Tuning a minibinder against an aldehyde-activating protein

The starting design is a three-helix minibinder of 69 residues, lying with its middle helix against an aldehyde-activating protein from Alphaproteobacteria. Nothing here has been assayed: the structures and the effects on binding are all a model's predictions.

Target sequence: MTKMHTASCKCGRVSFEIELDSYNVGICHCSDCQKISGSHFANIYHKDEIKFQGAEFITVYDSSDWAKRAFCGVCGSNLYYKFKQAEGYSLAAGLFDDQRDFTLQTQLFVDKKPAYLNIANVTEDMTEAEIRAKYNF

Starting binder: MSREEKNRRALRALIELAREALREEDPVERMERFRQIAMMFAAIMSDPASRGLEDLAEEVVRLLREVAQ

Helix 2 supplies most of the interface. Its Phe34, Ala38, Phe41 and Ala42 face an aromatic patch formed by the target's Tyr45, Trp66, Tyr81 and Phe83, and its Arg35 hydrogen-bonds to target Asn24 and Asn43. Binder Met39 and Met40 reach hydrophobic target residues that include Leu108 and Phe109. Helix 3 leans on target Trp66, Phe83 and Gln85, while helix 1 touches target Phe137. Each step mutates the parent, meaning the best binder so far.

1. What happens if we change Gln36 to Glu and Arg65 to Glu? Computed binding goes down. Position 36, on helix 2, still rests on target Leu108, and position 65, on helix 3, still meets target Gln85, so these contacts explain little. Putting a charge beside a leucine may carry a cost, as may making the binder more negative. The starting design remains the parent.

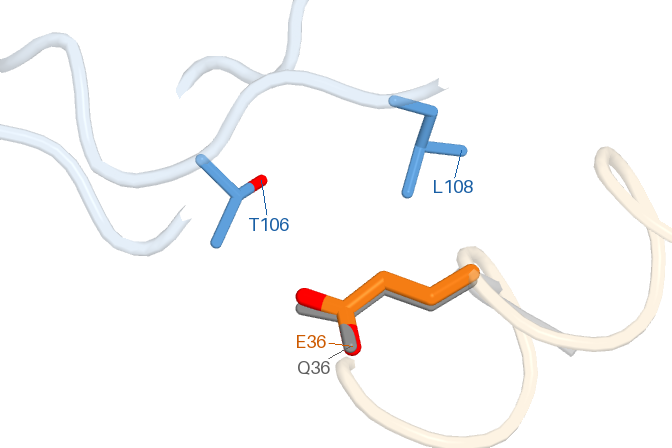
Gln36 to Glu, with the old side chain in gray, the new one in orange and target Thr106 and Leu108 in blue. The close-ups each come from a single predicted structure, whose polar contacts are dashed; only those that persist from model to model count as bonds in the text.

2. What about Val28 to Ser with Phe41 to Tyr, both on helix 2? The pair is predicted to impair binding severely. In the parent, Val28 only grazes target Asp21 and Ser22, whereas Phe41 lies against target Trp66 and Phe83. A hydroxyl may fit poorly among those rings, but the variant cannot be placed reliably, so there are no new contacts to check.

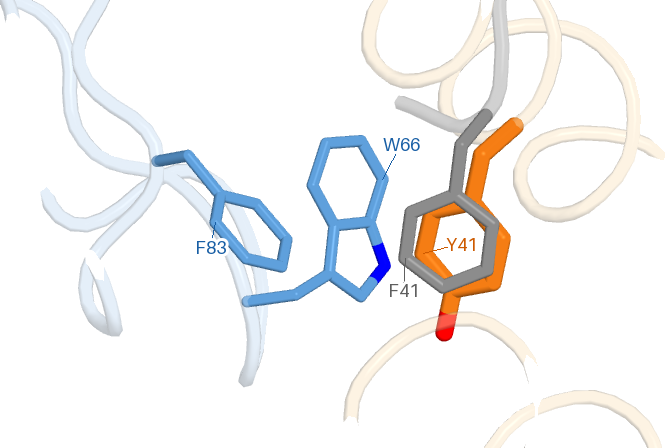
Phe41 to Tyr beside target Trp66 and Phe83.

3. Suppose we combine Gln36 to Glu with Phe41 to Leu: which way does it go? Computed binding falls steeply. No dependable arrangement of the complex emerges. Leucine would offer target Trp66 and Phe83 less flat surface than a ring does, and glutamate would bring charge to target Leu108, but we cannot separate the two effects.

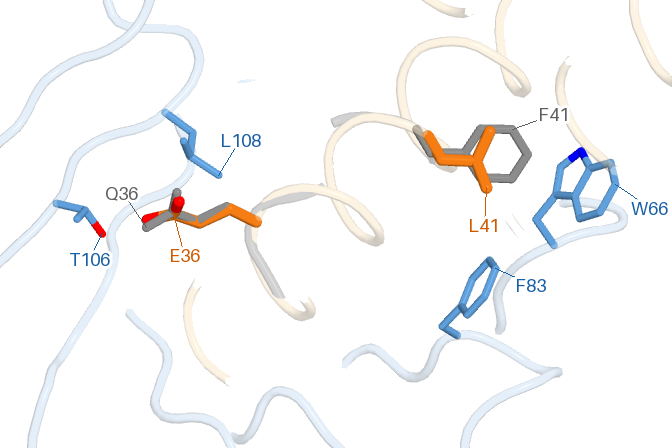
Gln36 to Glu and Phe41 to Leu, with target Trp66, Phe83, Thr106 and Leu108.

4. How does the binder take Ala13 to Ile and Arg35 to Tyr? Predicted binding drops sharply. Ala13, on helix 1, has no lasting contact in the parent, while Arg35 hydrogen-bonds to target Asn43 and the backbone of target Asn24. Tyrosine probably cannot reproduce those bonds, though the variant's position is too uncertain to show it.

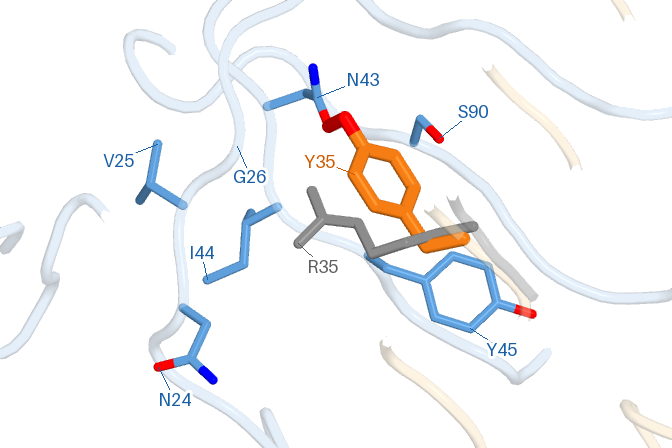
Arg35 to Tyr among target Asn24, Asn43, Ile44 and Tyr45.

5. What would you expect from Ala42 to Glu and Gln69 to Arg? They are predicted to improve binding greatly. Ala42 touches only target Tyr81. Glutamate keeps that contact, reaches target Ala67 and hydrogen-bonds to target Ser63 and Ser64. Serine hydroxyls are good partners for a carboxylate, which seems to outweigh the like charge of target Asp32 nearby. The binder's terminal residue 69 has no stable contact before or after, so Glu42 is the likelier cause, although it is not tested alone. Both mutations pass into the new parent.

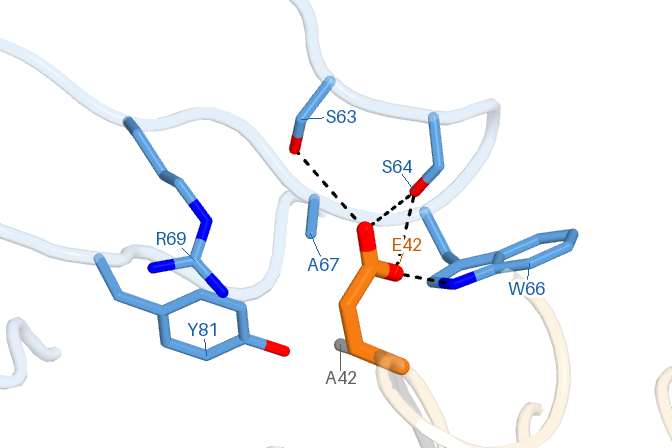
Ala42 to Glu, with target Ser63, Ser64, Ala67, Arg69 and Tyr81.

6. Where do Lys6 to Tyr and Phe34 to Leu take us? Computed binding goes down a long way. On helix 1, Tyr6 keeps the lysine's packing and backbone hydrogen bond with target Arg132. Leu34, however, retains only target Ala86 and loses target Tyr45 and Phe83, suggesting that it takes a ring to span this part of the aromatic patch.

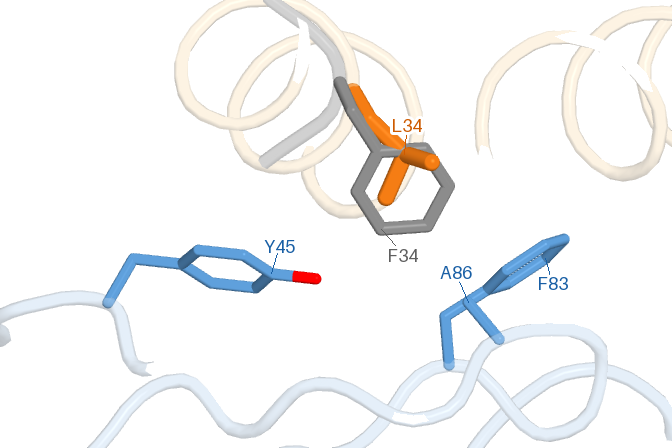
Phe34 to Leu near target Tyr45, Phe83 and Ala86.

7. And if we change Arg35 to Phe along with Phe41 to Leu? Computed binding goes up. Phe35 gives up the arginine's hydrogen bonds and settles against target Tyr45, Tyr81, Gly88, Tyr89 and Ser90, while Leu41 keeps the contact with target Trp66. Helix 1 also gains contacts, through Ala10 with target Arg132 and Leu14 with target Ile131. Burying a ring among tyrosines plausibly repays the lost bonds, but the result belongs to the pair. Both mutations are carried forward.

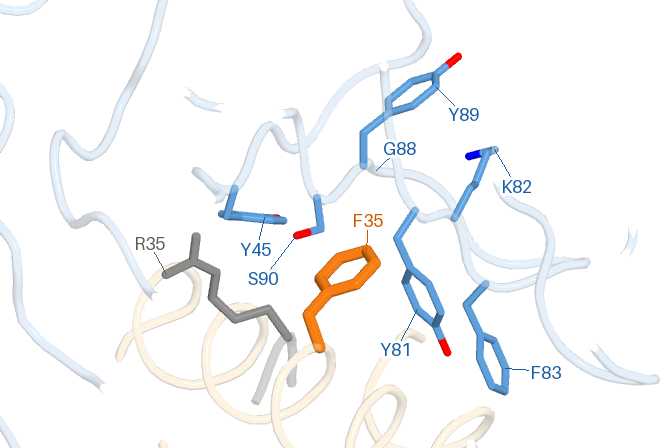
Arg35 to Phe, with target Tyr45, Tyr81, Gly88, Tyr89 and Ser90.

8. What follows from Phe35 to Tyr and Glu42 to Pro? The model predicts a large loss of binding and finds no trustworthy placement. In the current parent, Glu42 hydrogen-bonds to target Ser63 and Tyr81 and forms a salt bridge with target Arg69. Proline's side chain can do none of this and tends to disrupt a helix. The added hydroxyl at 35 may contribute too.

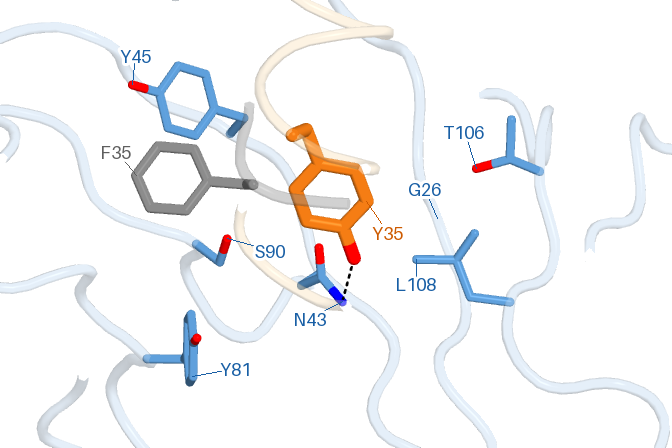
Phe35 to Tyr, with target Asn43, Tyr45, Tyr81 and Ser90.

9. How do Glu32 to Leu and Leu41 to Lys fare? They are predicted to impair binding heavily. With the variant's placement unresolved, we must reason from the parent. Leucine cannot make the hydrogen bonds that Glu32 offers target Ser22 and Asn24, and lysine puts a charge where a hydrophobic side chain meets target Trp66.

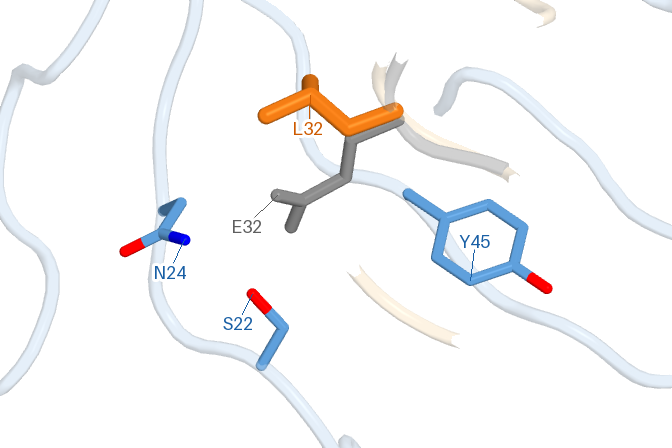
Glu32 to Leu, overlaid on the parent's pose, beside target Ser22, Asn24 and Tyr45.

10. What do Ala10 to Ile and Arg65 to Asp do? Computed binding declines. Ile10 holds on to target Glu128 but loses target Arg132, and binder Leu14 leaves target Ile131, as though the extra bulk nudges helix 1 away. Position 65 only skims the target either way, although aspartate is less suited to a helix than arginine.

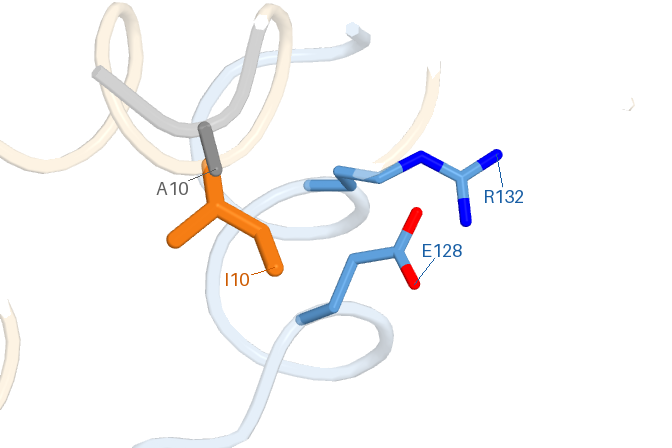
Ala10 to Ile next to target Glu128 and Arg132.

11. What is your guess for Phe34 to Ile with Ala38 to Val? Predicted binding is much weaker. Ile34 keeps target Phe83 but loses target Ala86. Val38 preserves the alanine's contacts, including its backbone hydrogen bond to target Tyr81, while binder Arg9 and Arg12 come off target Phe137. Both new side chains branch close to the backbone, which may strain helix 2 or alter how it sits.

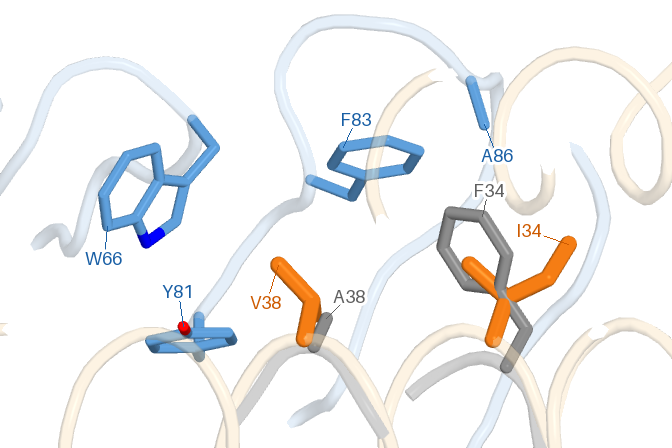
Phe34 to Ile and Ala38 to Val, with target Trp66, Tyr81, Phe83 and Ala86.

12. What comes of Glu32 to Tyr and Gln36 to Met? Computed binding goes far down, and the binder shifts on the target. Tyr32 abandons target Ser22 and Asn24 for backbone hydrogen bonds to target Gln107, Glu124 and Met126. Met36 adds target Met126 and Ile131, but binder Arg9 loses target Arg132 and Phe137. The new contacts apparently fail to make up for the original fit.

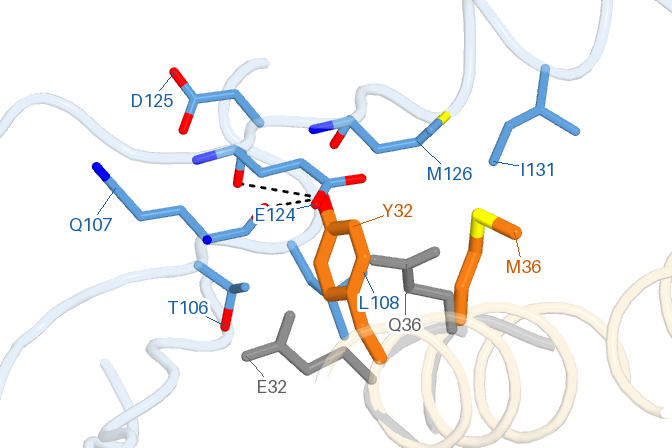
Glu32 to Tyr and Gln36 to Met, with the parent overlaid on the variant's pose, near target Gln107, Leu108, Glu124 and Met126.

13. How about Arg9 to Ile on helix 1 and Val61 to Tyr on helix 3? Together they are predicted to impair binding greatly. The local contacts do not explain it: Ile9 still meets target Arg132 and Phe137, and Tyr61 keeps target Trp66 while adding target Phe83 and a hydrogen bond to target Gln85. The cost may lie elsewhere, since binder Ala10, Leu14 and Met40 lose target Arg132, Ile131 and Thr127, respectively.

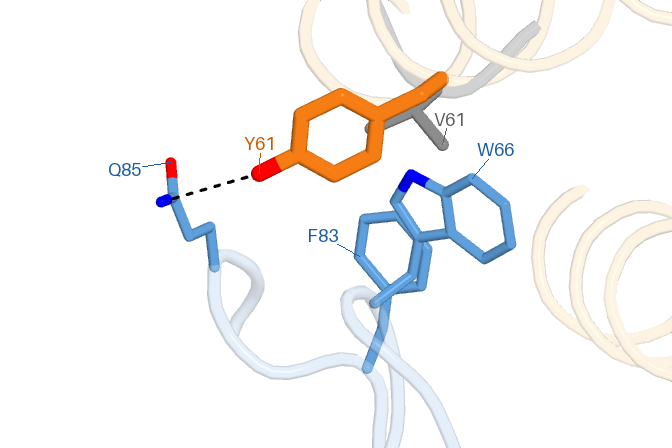
Val61 to Tyr beside target Trp66, Phe83 and Gln85.

14. If we change Phe35 to Gln and Gln36 to Asp, what happens? Computed binding drops steeply. Gln35 hydrogen-bonds to target Asn43 and Ser90 but no longer lies against target Tyr81, Gly88 or Tyr89. Asp36 stays on target Leu108, presenting a charge to a nonpolar side chain. The new bonds seem too little return for these changes.

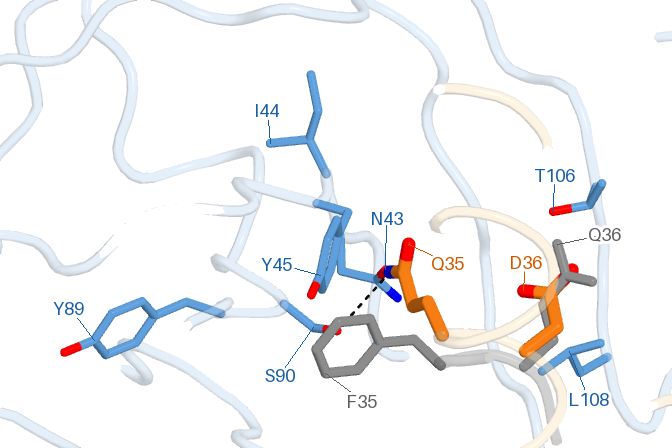
Phe35 to Gln and Gln36 to Asp, with target Asn43, Tyr45, Ser90 and Leu108.

15. What of Phe35 to Leu together with Ala68 to Tyr? The predicted loss of binding is large. Leu35 reaches target Tyr45 and Tyr89 but misses the ring's other partners, which suggests that hydrophobicity alone is not enough here. At the end of helix 3, Tyr68 gains contact with target Gln85 and Ala86, though its own effect is unknown.

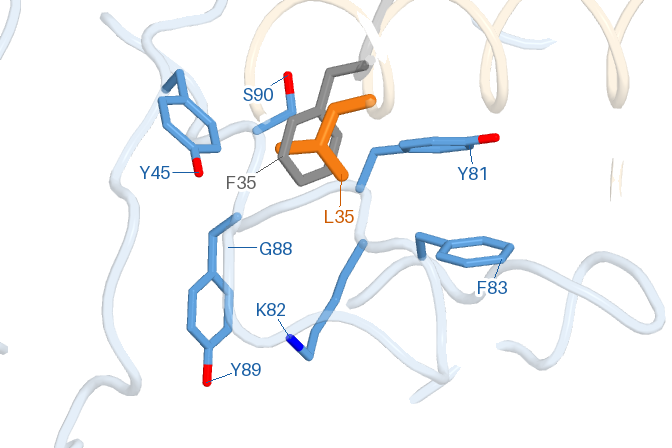
Phe35 to Leu among target Tyr45, Tyr81, Tyr89 and Ser90.

16. Which way do Ala10 to Asp and Glu42 to Asp move things? Computed binding falls a great deal. Asp10 loses touch with target Glu128 and Arg132, perhaps repelled by the glutamate. Asp42 hydrogen-bonds to target Ser64 and Tyr81 but lacks the salt bridge to target Arg69. It has the same charge as Glu42, but with one carbon fewer it probably lacks the reach.

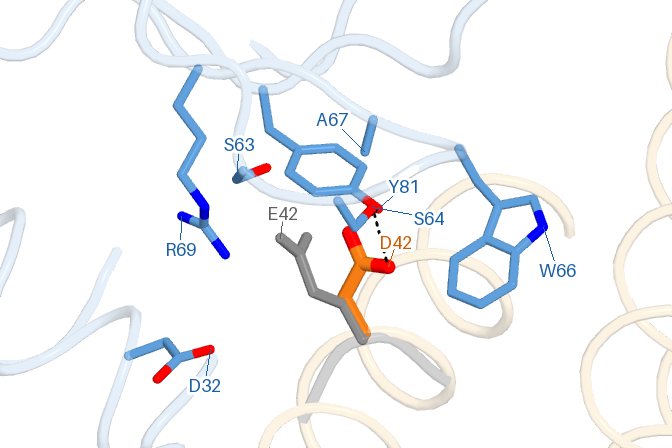
Glu42 to Asp, with target Asp32, Ser63, Ser64, Arg69 and Tyr81.

17. What do we get from Phe35 to Tyr paired with Met40 to Leu? This is predicted to impair binding strongly. Tyr35 stays in the aromatic site and hydrogen-bonds to the backbone of target Phe83 and Gly88. Leu40 loses the methionine's contacts with target Leu108 and Thr127, and binder Arg9 and Ala10 part from target Arg132. Leucine's shorter reach may be responsible, or the new bonds may not repay the burial of a hydroxyl.

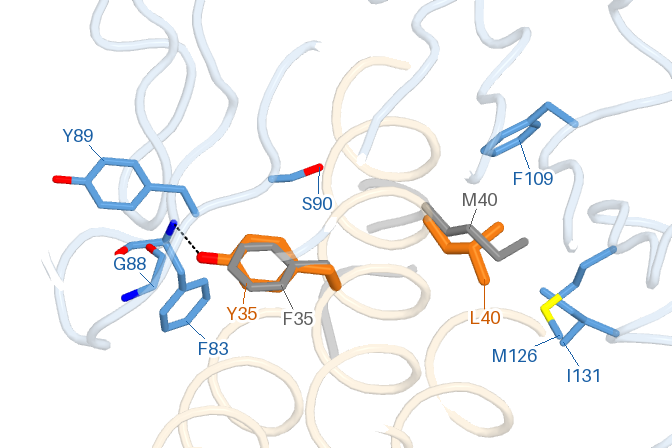
Phe35 to Tyr and Met40 to Leu, with target Phe83, Gly88, Phe109, Met126 and Ile131.

18. And Phe35 to Tyr with Met39 to Gly? Computed binding plunges, and the model cannot settle on a complex. In the parent, Met39 nestles against the target's Phe41, Tyr81 and Leu108. Glycine removes that side chain and tends to loosen a helix, a plausible cause that we cannot disentangle from the tyrosine.

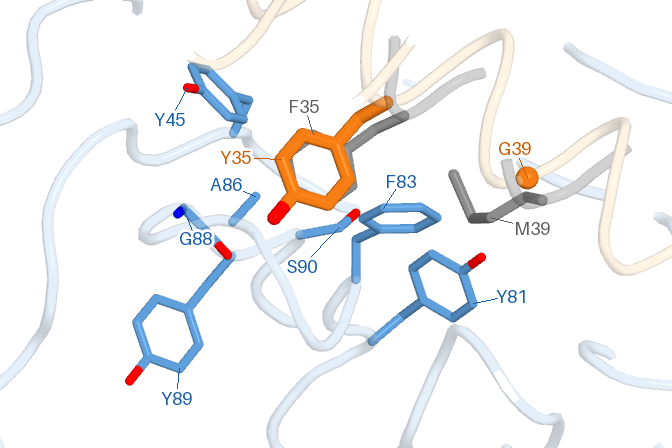
Phe35 to Tyr and Met39 to Gly, with target Tyr45, Tyr81, Phe83 and Tyr89.

19. What is the effect of Lys6 to Arg and Leu17 to Met, both on helix 1? Predicted binding is essentially unchanged. Arg6 makes fuller contact with target Arg132 than the lysine does. Met17 trades target Met126 for Ile131 while keeping target Tyr135. These look like exchanges of similar chemistry, and the parent is retained.

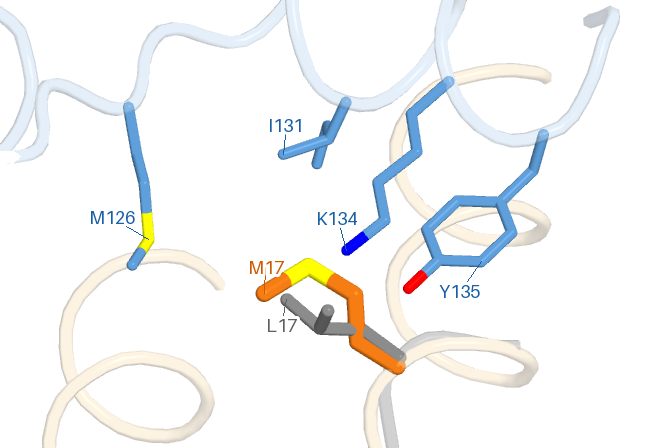
Leu17 to Met near target Met126, Ile131, Lys134 and Tyr135.

The best design overall is the one made in step 7, which is predicted to bind far better than the start. It carries Arg35 to Phe, Phe41 to Leu, Ala42 to Glu and Gln69 to Arg, and its interface is modelled with confidence.

Final binder: MSREEKNRRALRALIELAREALREEDPVERMERFFQIAMMLEAIMSDPASRGLEDLAEEVVRLLREVAR

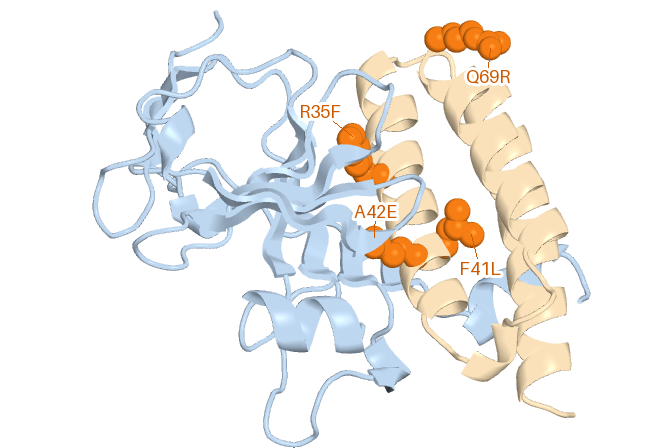
The whole final complex, with the target in pale blue, the binder in pale orange and the side chains that differ from the start as orange spheres.

So what does this target want from a binder? Since the mutations come in pairs, each positional preference is an inference. The predictions favor a largely hydrophobic face on helix 2: phenylalanines at 34 and 35 against the target's aromatic patch, a small alanine at 38 beside target Tyr81, and long, flexible methionines at 39 and 40 around target Leu108 and Phe109. Position 41 appears to suit a nonpolar side chain against target Trp66, although leucine's showing there depends on the accompanying mutations.

Around that face, the predictions favor polar groups that can reach their partners. Binder Glu42 engages target Ser63, Tyr81 and Arg69, binder Glu32 bonds to target Ser22 and Asn24, and a neutral glutamine at 36 sits beside target Leu108. They also favor keeping helix 1 close to the target's Ile131, Arg132 and Phe137, with a small alanine at binder position 10.

The predictions argue against tyrosine, leucine or glutamine at 35, aliphatic replacements at 34, acids at 36, a shortened acid at 42, and proline or glycine within helix 2. They also caution against adding bulk just to gain contacts: the variants with tyrosine at 32, 61 or 68 all make new contacts locally, lose others elsewhere and have much lower computed binding.